# Binder substitutions at a helical patch of an SCP2 domain

The binder covers a largely nonpolar patch on an SCP2 domain-containing protein from Actinomycetes. Two helical stretches of the target supply methionine, valine, leucine and alanine side chains, with a lysine and a loop arginine adding positive charge at the edge. The binder is a helical protein of 94 residues that meets this surface with its first two helices.

Target sequence: MGTPVLSPEWMKSYAELWNTTDATREGLKKLSMVVEYRLAENESRAGQIEVNAGEVVRAGAPTEGVKPDFVLTAKVETWQRLGEGELPAAKAMVTRKVKFRGSMSVALANLPGLEAAMKMFGQIDDTDWSVD

Starting binder sequence: GIAEIRRKIAKVMSDLAGVYDSTMEIIEKFDAMVARIGDENDGEVLDVKRIFEYLEDLFEEAASLLVKGEYDAAQPVIVEFRKTIKIANARLAN

Modelled complex:
């Protein structure tokens, strides 16, 4: 009875947690952008959030005609390791365990908040880690 | 002043982002070399792979220092990163 990771329902839970977590909501208060997360095993399973001054104001499936500022693609195993806090985001990006498309300088400027955002993958109750 | 400190911080972040981008570019050359040689256990392939592992360590170290606010300490790590990129490029050129 779990919620599939990156599904629209899962993304709404992710946004709720983001908006109630100081490390993301306040830590990323200078960030306004669209972020998209993808599963390497299943390209149709993608989740998108729109962040306005640190607050997620939209969450769900990718919106047609909206180009994300950040695209992060990883295998489900990698998303699990990030969520467990086992794998630092910087290491994941440089080793290509997370394929990153976007401005690395913006990512580095916001790295502590982005680490918190990655760890939130492991903090959403009843996540279904299946790729289908 | 504050403005001078902020410019130093921006410079360090920009430099680290730049070496990350360079690393991603040379990884593409490495992948092409592996495909041409057709042997992941080739001595030259293994040598370049070790250089990439060192680059990954340098990036993680520099990123960790930035998170801690230790910008001055990150500068020599970025310098070493650039030197190591040159070594990787030279190995991939032949």
């Amino acid at each position: 009875m779990g919620t599939p990771v990156l599904s629209p329902e899962w993304m709404k839970s992710y946004a709720e947690l983001w908006n109630t977590t100081d490390a993301t909501r306040e830590g990323l208060k200078k960030l306004s952008m669209v972020v998209e997360y993808r599963l390497a095993e299943n390209e149709s399973r993608a989740g998108q959030i729109e962040v306005n001054a640190g607050e997620v104001v939209r969450a769900g499936a990718p919106t047609e005609g909206v180009k994300p500022d950040f695209v992060l693609t990883a295998k489900v195993e990698t998303w699990q390791r990030l969520g467990e806090g086992e794998l630092p985001a910087a290491k994941a990006m440089v080793t290509r365990k997370v394929k990153f498309r976007g401005s690395m300088s913006v990512a580095l400027a916001n790295l502590p908040g982005l680490e918190a955002a990655m760890k939130m993958f492991g903090q959403i109750d009843d996540t279904d880690w299946s790729v289908d | 002043g504050i403005a001078e400190i902020r410019r130093k911080i921006a410079k360090v972040m920009s430099d680290l982002a730049g070496v990350y981008d360079s690393t991603m570019e040379i990884i593409e050359k490495f992948d092409a070399m592996v495909a041409r040689i057709g042997d992941e256990n080739d001595g030259e392939v293994l040598d370049v792979k070790r250089i990439f592992e060192y680059l990954e360590d340098l990036f993680e170290e520099a990123a960790s220092l930035l998170v801690k606010g230790e910008y001055d300490a990150a500068q020599p790590v970025i310098v070493e990163f650039r030197k190591t990129i040159k070594i990787a490029n030279a190995r991939l050129a032949n």

All structures and changes in binding described here are computed predictions, not measurements. Each variant is made from and compared with the parent, meaning the best design so far. Substitutions are always in the binder.

## 1. Ile27His

What does Ile27His do to predicted affinity for the target?

It raises it. Ile27, in the binder's first helix, rests against target Arg96. Histidine keeps that contact and adds a hydrogen bond to the arginine, which suggests that a polar partner suits this loop better than a pure hydrocarbon. This variant becomes the parent.

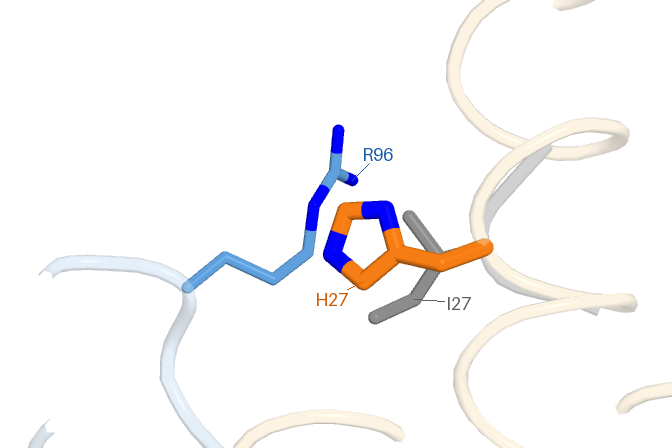
Ile27His beside target Arg96, with the old side chain in gray, the new one in orange and the target in blue. Each close-up shows one of several predicted models, with close polar atoms joined by dashes; only those that persist from model to model count as bonds in the text.

## 2. Ile9Arg/Met13Ile

What happens to binding in the Ile9Arg/Met13Ile variant?

It is predicted to go up. In the first helix, Ile9 has no steady partner, whereas arginine reaches the backbone of target Ala109 and forms a hydrogen bond. One turn along, Met13 touches target Leu108 and Ala109, and isoleucine touches Ser105 and Ala109. Either the added bond or the altered fit could be responsible. Both substitutions join His27 in the parent.

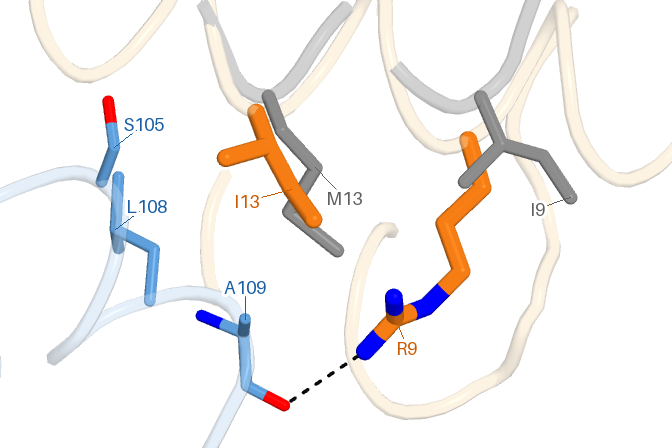
Ile9Arg/Met13Ile with target Ser105, Leu108 and Ala109.

## 3. Leu16Asp

Is predicted binding increased, decreased or unchanged by Leu16Asp?

Essentially unchanged. Leucine and aspartate at this first-helix position both lie against target Leu108. A charge is usually a poor partner for leucine, so the tolerance suggests that this contact contributes little or is partly exposed to water. The parent stays.

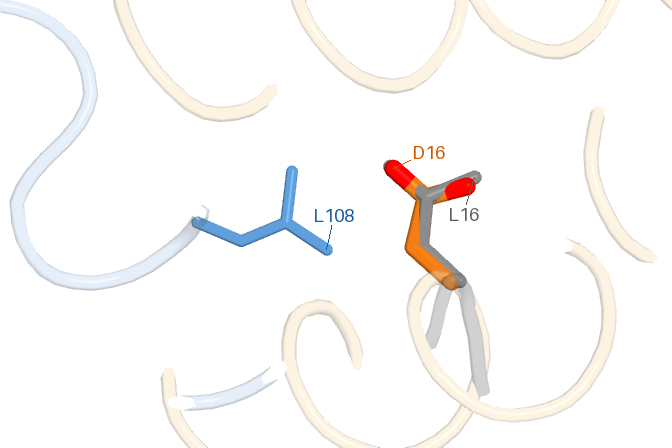
Leu16Asp with target Leu108.

## 4. Tyr20Leu/Phe59Ile

After Tyr20Leu/Phe59Ile, does the binder attach better than before?

No, it is predicted to attach far less well. Tyr20, in the first helix, spans target Met93, Val94 and Met104. Leucine keeps only Met104 of these and picks up Leu108. In the second helix, Ile59 retains the phenylalanine's contacts with target Ala90 and Val94.

Binder Met24 also shifts from target Val94 and Arg96 to Met104, and binder His27 gains a hydrogen bond to the Val94 backbone. Removing two aromatic rings probably leaves the nonpolar patch poorly covered, though their shares of the loss cannot be separated. Neither substitution is kept.

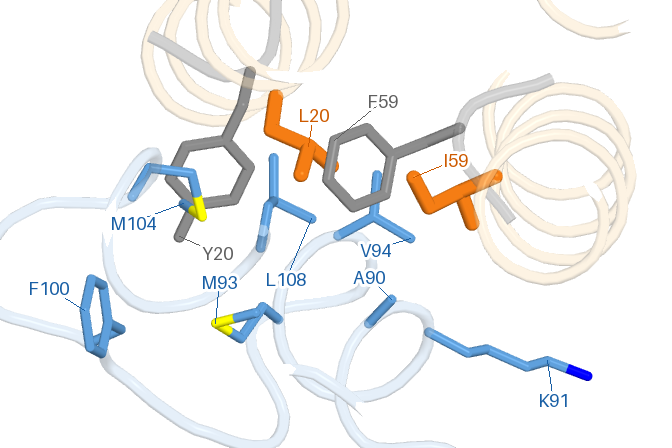
Tyr20Leu/Phe59Ile with target Ala90, Lys91, Met93, Val94, Phe100, Met104 and Leu108.

## 5. Tyr20Ile/Glu56Arg

Could Tyr20Ile/Glu56Arg strengthen the binder's hold?

No, predicted binding falls sharply. Ile20 gives up target Met93 and Val94, touching Met104 and Leu108. In the second helix, Glu56 lies against target Val94 and Thr95, while arginine meets Thr95 and Lys91, bringing two positive charges together. Lost packing and repulsion may both contribute, despite a new contact between binder Phe59 and target Leu108. The parent stands.

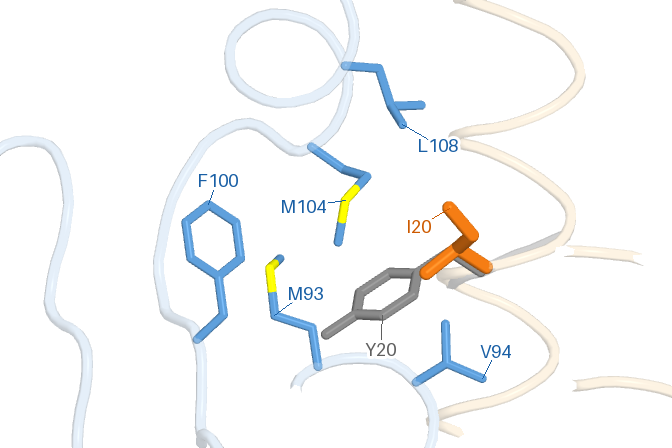
Tyr20Ile with target Met93, Val94, Phe100, Met104 and Leu108.

## 6. Arg9Tyr/Leu66Ile

What does Arg9Tyr/Leu66Ile do to predicted affinity?

It leaves it about the same. Tyr9 hydrogen-bonds to the backbone of target Ala109 as arginine does, so another long donor can apparently serve. In the second helix, Leu66 touches target Leu108, but isoleucine has no steady contact. Binder Ile13 meanwhile moves from target Ala109 to Leu108, perhaps compensating. Neither substitution is carried forward.

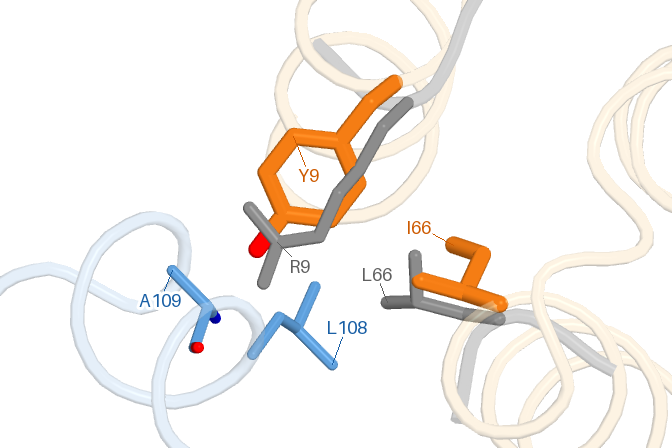
Arg9Tyr/Leu66Ile with target Leu108 and Ala109.

## 7. Met24Val/Glu56Phe

What happens to binding with Met24Val/Glu56Phe?

It is expected to stay put. Met24, in the first helix, contacts target Val94 and Arg96, while the shorter valine only grazes Arg96. Phe56 keeps target Val94 and Thr95 and adds Lys91.

Nearby, binder His27 gains contact with target Thr95 and a hydrogen bond to the Val94 backbone. A salt bridge forms between binder Asp57 and target Lys91, and the one between binder Asp31 and target Arg96 is lost. Gains and losses may cancel, and the parent remains.

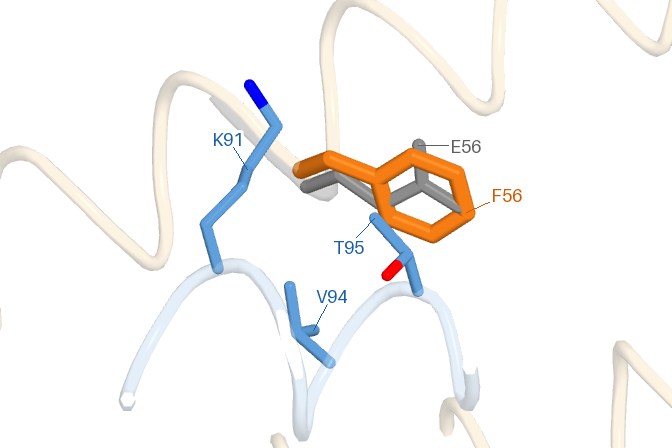
Glu56Phe with target Lys91, Val94 and Thr95.

## 8. Ile13Val/Tyr20Val

Would you class predicted binding after Ile13Val/Tyr20Val as increased, decreased or unchanged?

Decreased. Val13 preserves the contacts with target Ser105 and Ala109, but Val20 reaches only Met104, losing Met93 and Val94. Binder Phe59 gains target Leu108. The contacts point toward position 20 as the likelier cause, although this pair does not isolate it. The variant is set aside.

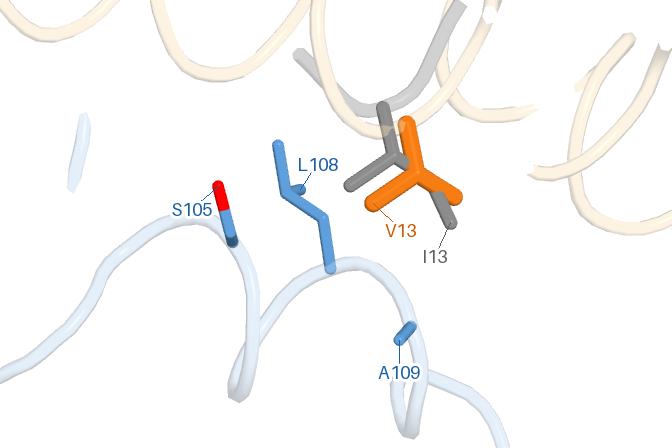
Ile13Val with target Ser105, Leu108 and Ala109.

## 9. Tyr20Phe/Glu60Val

Does the binder attach better after Tyr20Phe/Glu60Val?

No, it is predicted to attach about as before. Phe20 covers target Met93, Val94 and Met104 just as tyrosine does. Set beside the leucine, isoleucine and valine variants, this suggests that the ring matters and the hydroxyl is dispensable. In the second helix, Val60 keeps the glutamate's contact with target Lys91. Binder Ile13 also gains target Leu108. The parent is retained.

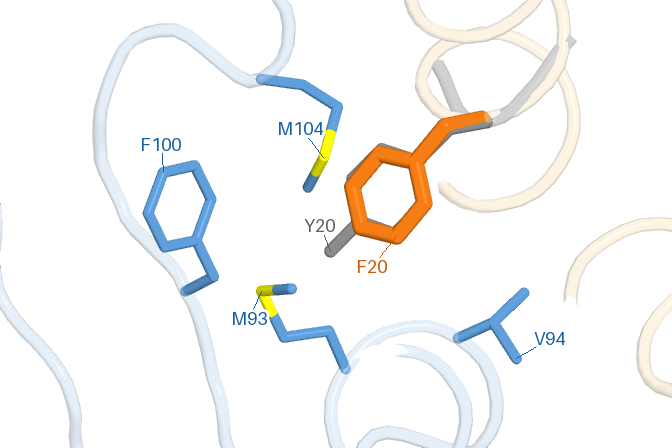
Tyr20Phe with target Met93, Val94, Phe100 and Met104.

## 10. Leu16Asn/Val79Ala

Could Leu16Asn/Val79Ala boost affinity?

No, computed binding stays level. Asn16 still touches target Leu108, again suggesting that this position need not be hydrophobic. Binder position 79, in the third helix, makes no steady target contact as either valine or alanine. Neither substitution is kept.

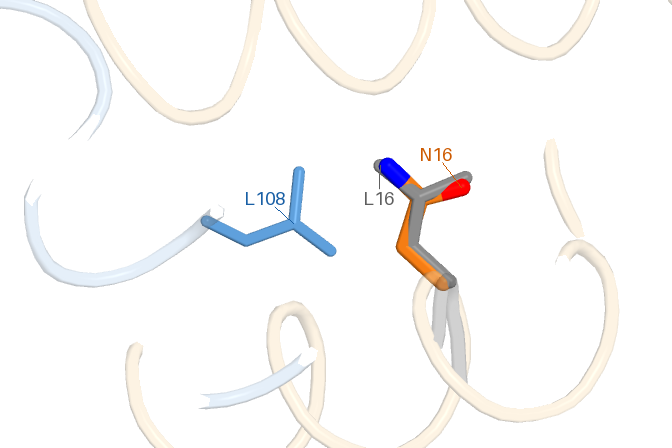
Leu16Asn with target Leu108.

## 11. Phe59Arg

What does Phe59Arg do to predicted affinity?

It lowers it greatly. Phe59 sits against target Ala90 and Val94. With arginine there, the binder cannot be placed reliably on the target, so new contacts cannot be read. A plausible explanation is the cost of pressing a charged group against a nonpolar surface in place of a ring. The parent keeps Phe59.

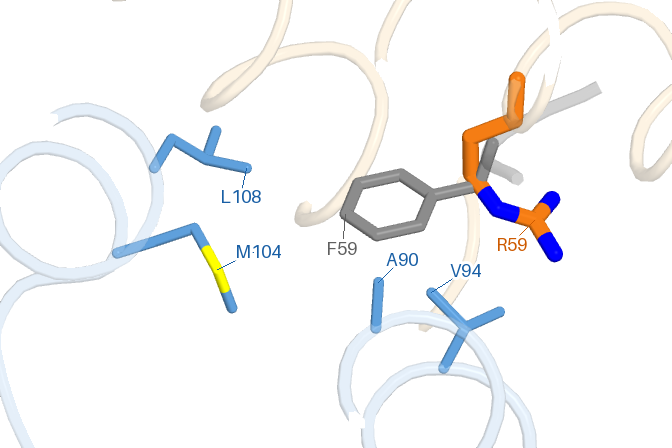
Phe59Arg with target Ala90, Val94, Met104 and Leu108.

## 12. Leu16Gln/Glu56Asp

How does binding respond to Leu16Gln/Glu56Asp?

It is predicted to hold steady. Gln16 maintains contact with target Leu108, and Asp56 with target Val94 and Thr95. Binder Ile13 and Glu60 gain contacts with target Leu108 and Pro88 respectively, and binder Asp57 forms a salt bridge with target Lys91. These additions bring no evident benefit, and the parent stays.

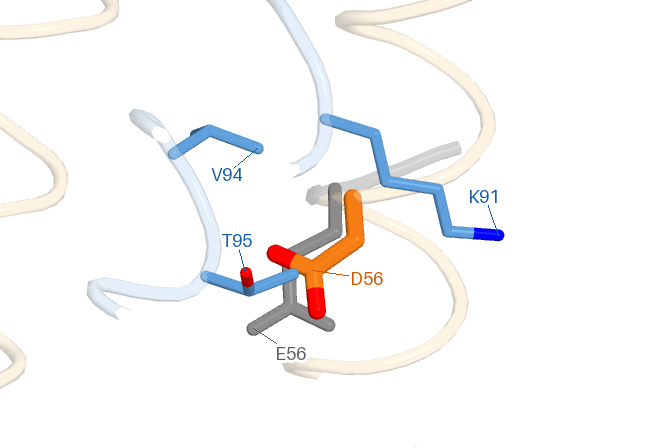
Glu56Asp with target Lys91, Val94 and Thr95.

## 13. Ile13His/Leu16Tyr

Does Ile13His/Leu16Tyr leave modelled binding increased, decreased or unchanged?

Greatly decreased. His13 keeps target Ala109 but loses Ser105, while Tyr16 still meets target Leu108. Binder Arg9 loses its hydrogen bond to Ala109, binder Leu66 loses Leu108, and binder Arg6 comes near the like charge of target Lys30. Two rings on neighboring turns may crowd this end of the interface, though neither can be blamed alone. Both are dropped.

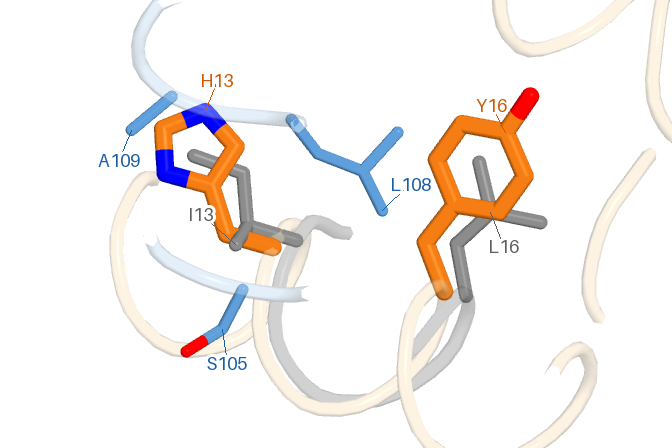
Ile13His/Leu16Tyr with target Ser105, Leu108 and Ala109.

## 14. Asp31Tyr/Glu56Trp

With Asp31Tyr/Glu56Trp, does the binder attach better than its parent?

No, predicted attachment is much the same. In the first helix, Asp31 forms a salt bridge with target Arg96, while tyrosine finds no steady partner. Trp56 keeps the contacts with target Val94 and Thr95. The bridge thus appears expendable, perhaps because water competes for these charges. The parent stands.

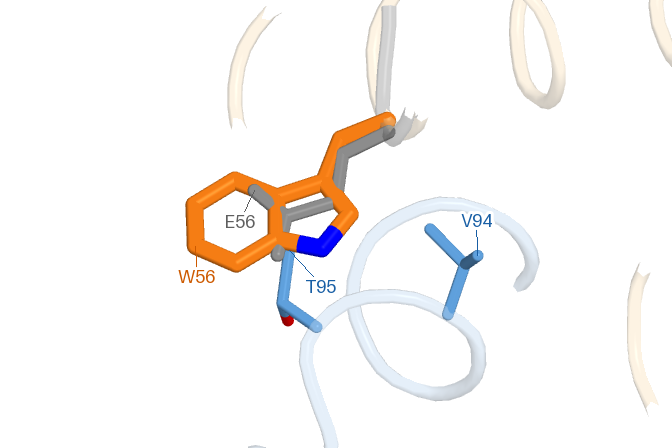
Glu56Trp with target Val94 and Thr95.

## 15. Glu28Asp/Thr84Val

Could Glu28Asp/Thr84Val tighten binding?

No, it is expected to stay level. Binder positions 28, in the first helix, and 84, in the third, have no steady target contact before or after, which probably explains the result. Neither substitution is carried forward.

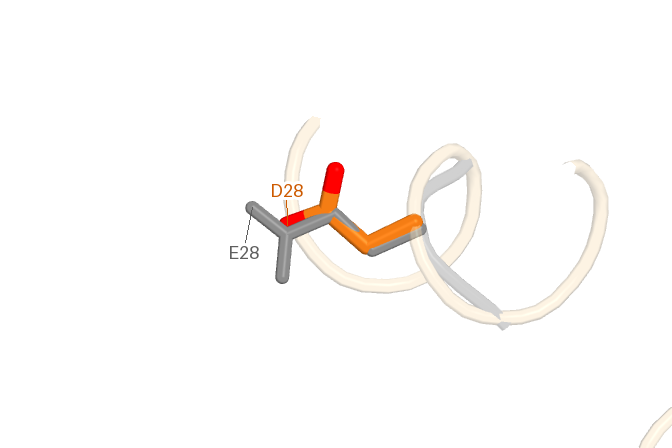
Glu28Asp, with no target residue close enough to be drawn.

## 16. Ala17Phe/Phe59Val

What happens to binding in the Ala17Phe/Phe59Val variant?

It is predicted to drop steeply. Ala17, in the first helix, fits against target Met104 and Ser105, and phenylalanine keeps only Met104. Val59 retains target Val94 but loses Ala90. Binder Ile13 and Leu66 also lose target Ser105 and Leu108 respectively.

New interactions do not make up for this: binder Thr23 touches target Val94, binder His27 hydrogen-bonds to its backbone, and binder Asp57 pairs with target Lys91. Too much bulk at 17, too little at 59, or both may unsettle the fit. The parent remains.

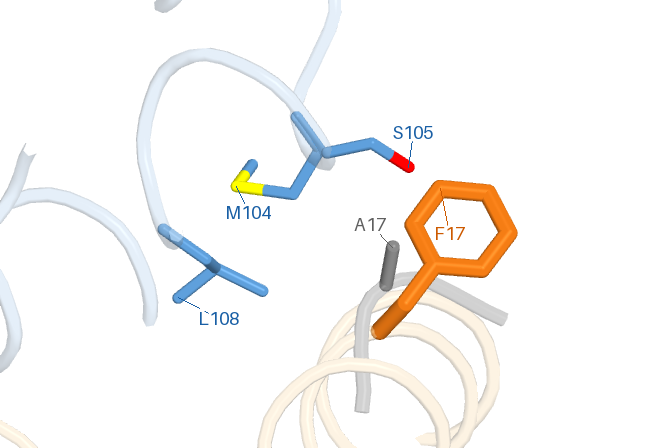
Ala17Phe with target Met104, Ser105 and Leu108.

## 17. Phe59Leu

Is predicted binding increased, decreased or unchanged with Phe59Leu?

Decreased. Leucine keeps target Val94 but loses Ala90, while binder Ile13 gains target Leu108. This single substitution suggests that hydrophobicity alone is insufficient at 59. Isoleucine touches both Ala90 and Val94 in a paired variant that also fares poorly, so the ring's broad face may matter beyond simply reaching them. The substitution is not kept.

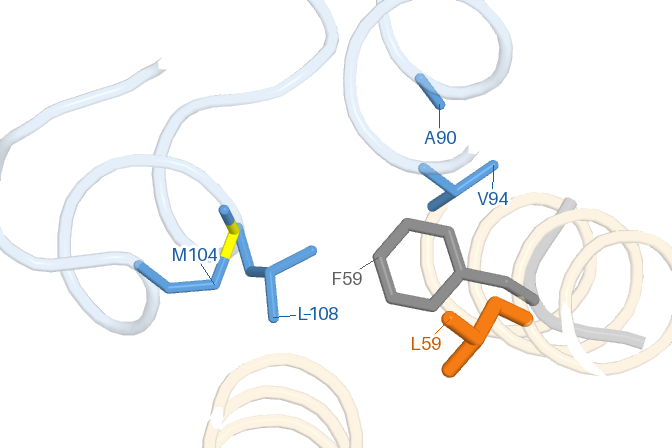
Phe59Leu with target Ala90, Val94, Met104 and Leu108.

## What the target wants from a binder

The best design overall is variant 2, which carries Ile9Arg/Met13Ile/Ile27His. It is predicted to bind far better than the starting design, and its interface is modelled with confidence.

Final binder sequence: GIAEIRRKRAKVISDLAGVYDSTMEIHEKFDAMVARIGDENDGEVLDVKRIFEYLEDLFEEAASLLVKGEYDAAQPVIVEFRKTIKIANARLAN

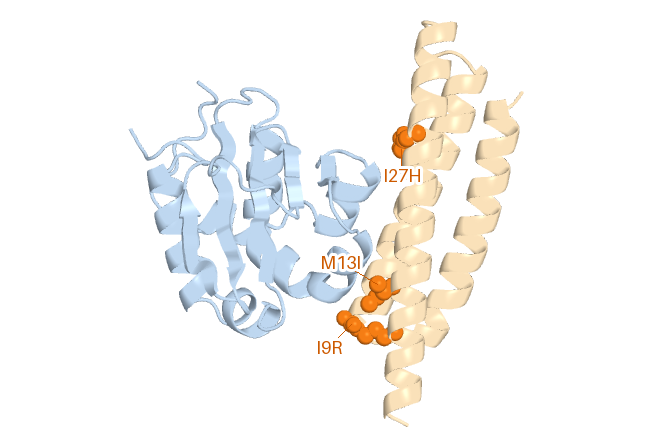
The final complex, with the target in pale blue, the binder in pale orange and side chains that differ from the start as orange spheres.

The predictions favor an aromatic center: tyrosine or phenylalanine at binder position 20, over target Met93, Val94 and Met104, and phenylalanine at 59, over target Ala90 and Val94. Single substitutions support this at 59, whereas the case at 20 rests on a consistent pattern among pairs.

On either side they favor hydrogen bonds, from binder His27 to target Arg96 and from a long donor at 9, arginine or tyrosine, to the backbone of target Ala109. The benefit of Arg9 is not separated from that of Ile13. Binder positions 16 and 56 accept varied chemistry, and the substitutions tried at 24, 31, 60 and 66 are tolerated in their pairings.

The predictions argue against aliphatic replacements at binder positions 20 and 59, and strongly against arginine at 59. With less certainty, they also disfavor rings at 13 and 16 together, or at 17, where compact side chains such as Ile13 and Ala17 appear to let the first helix lie close to the target.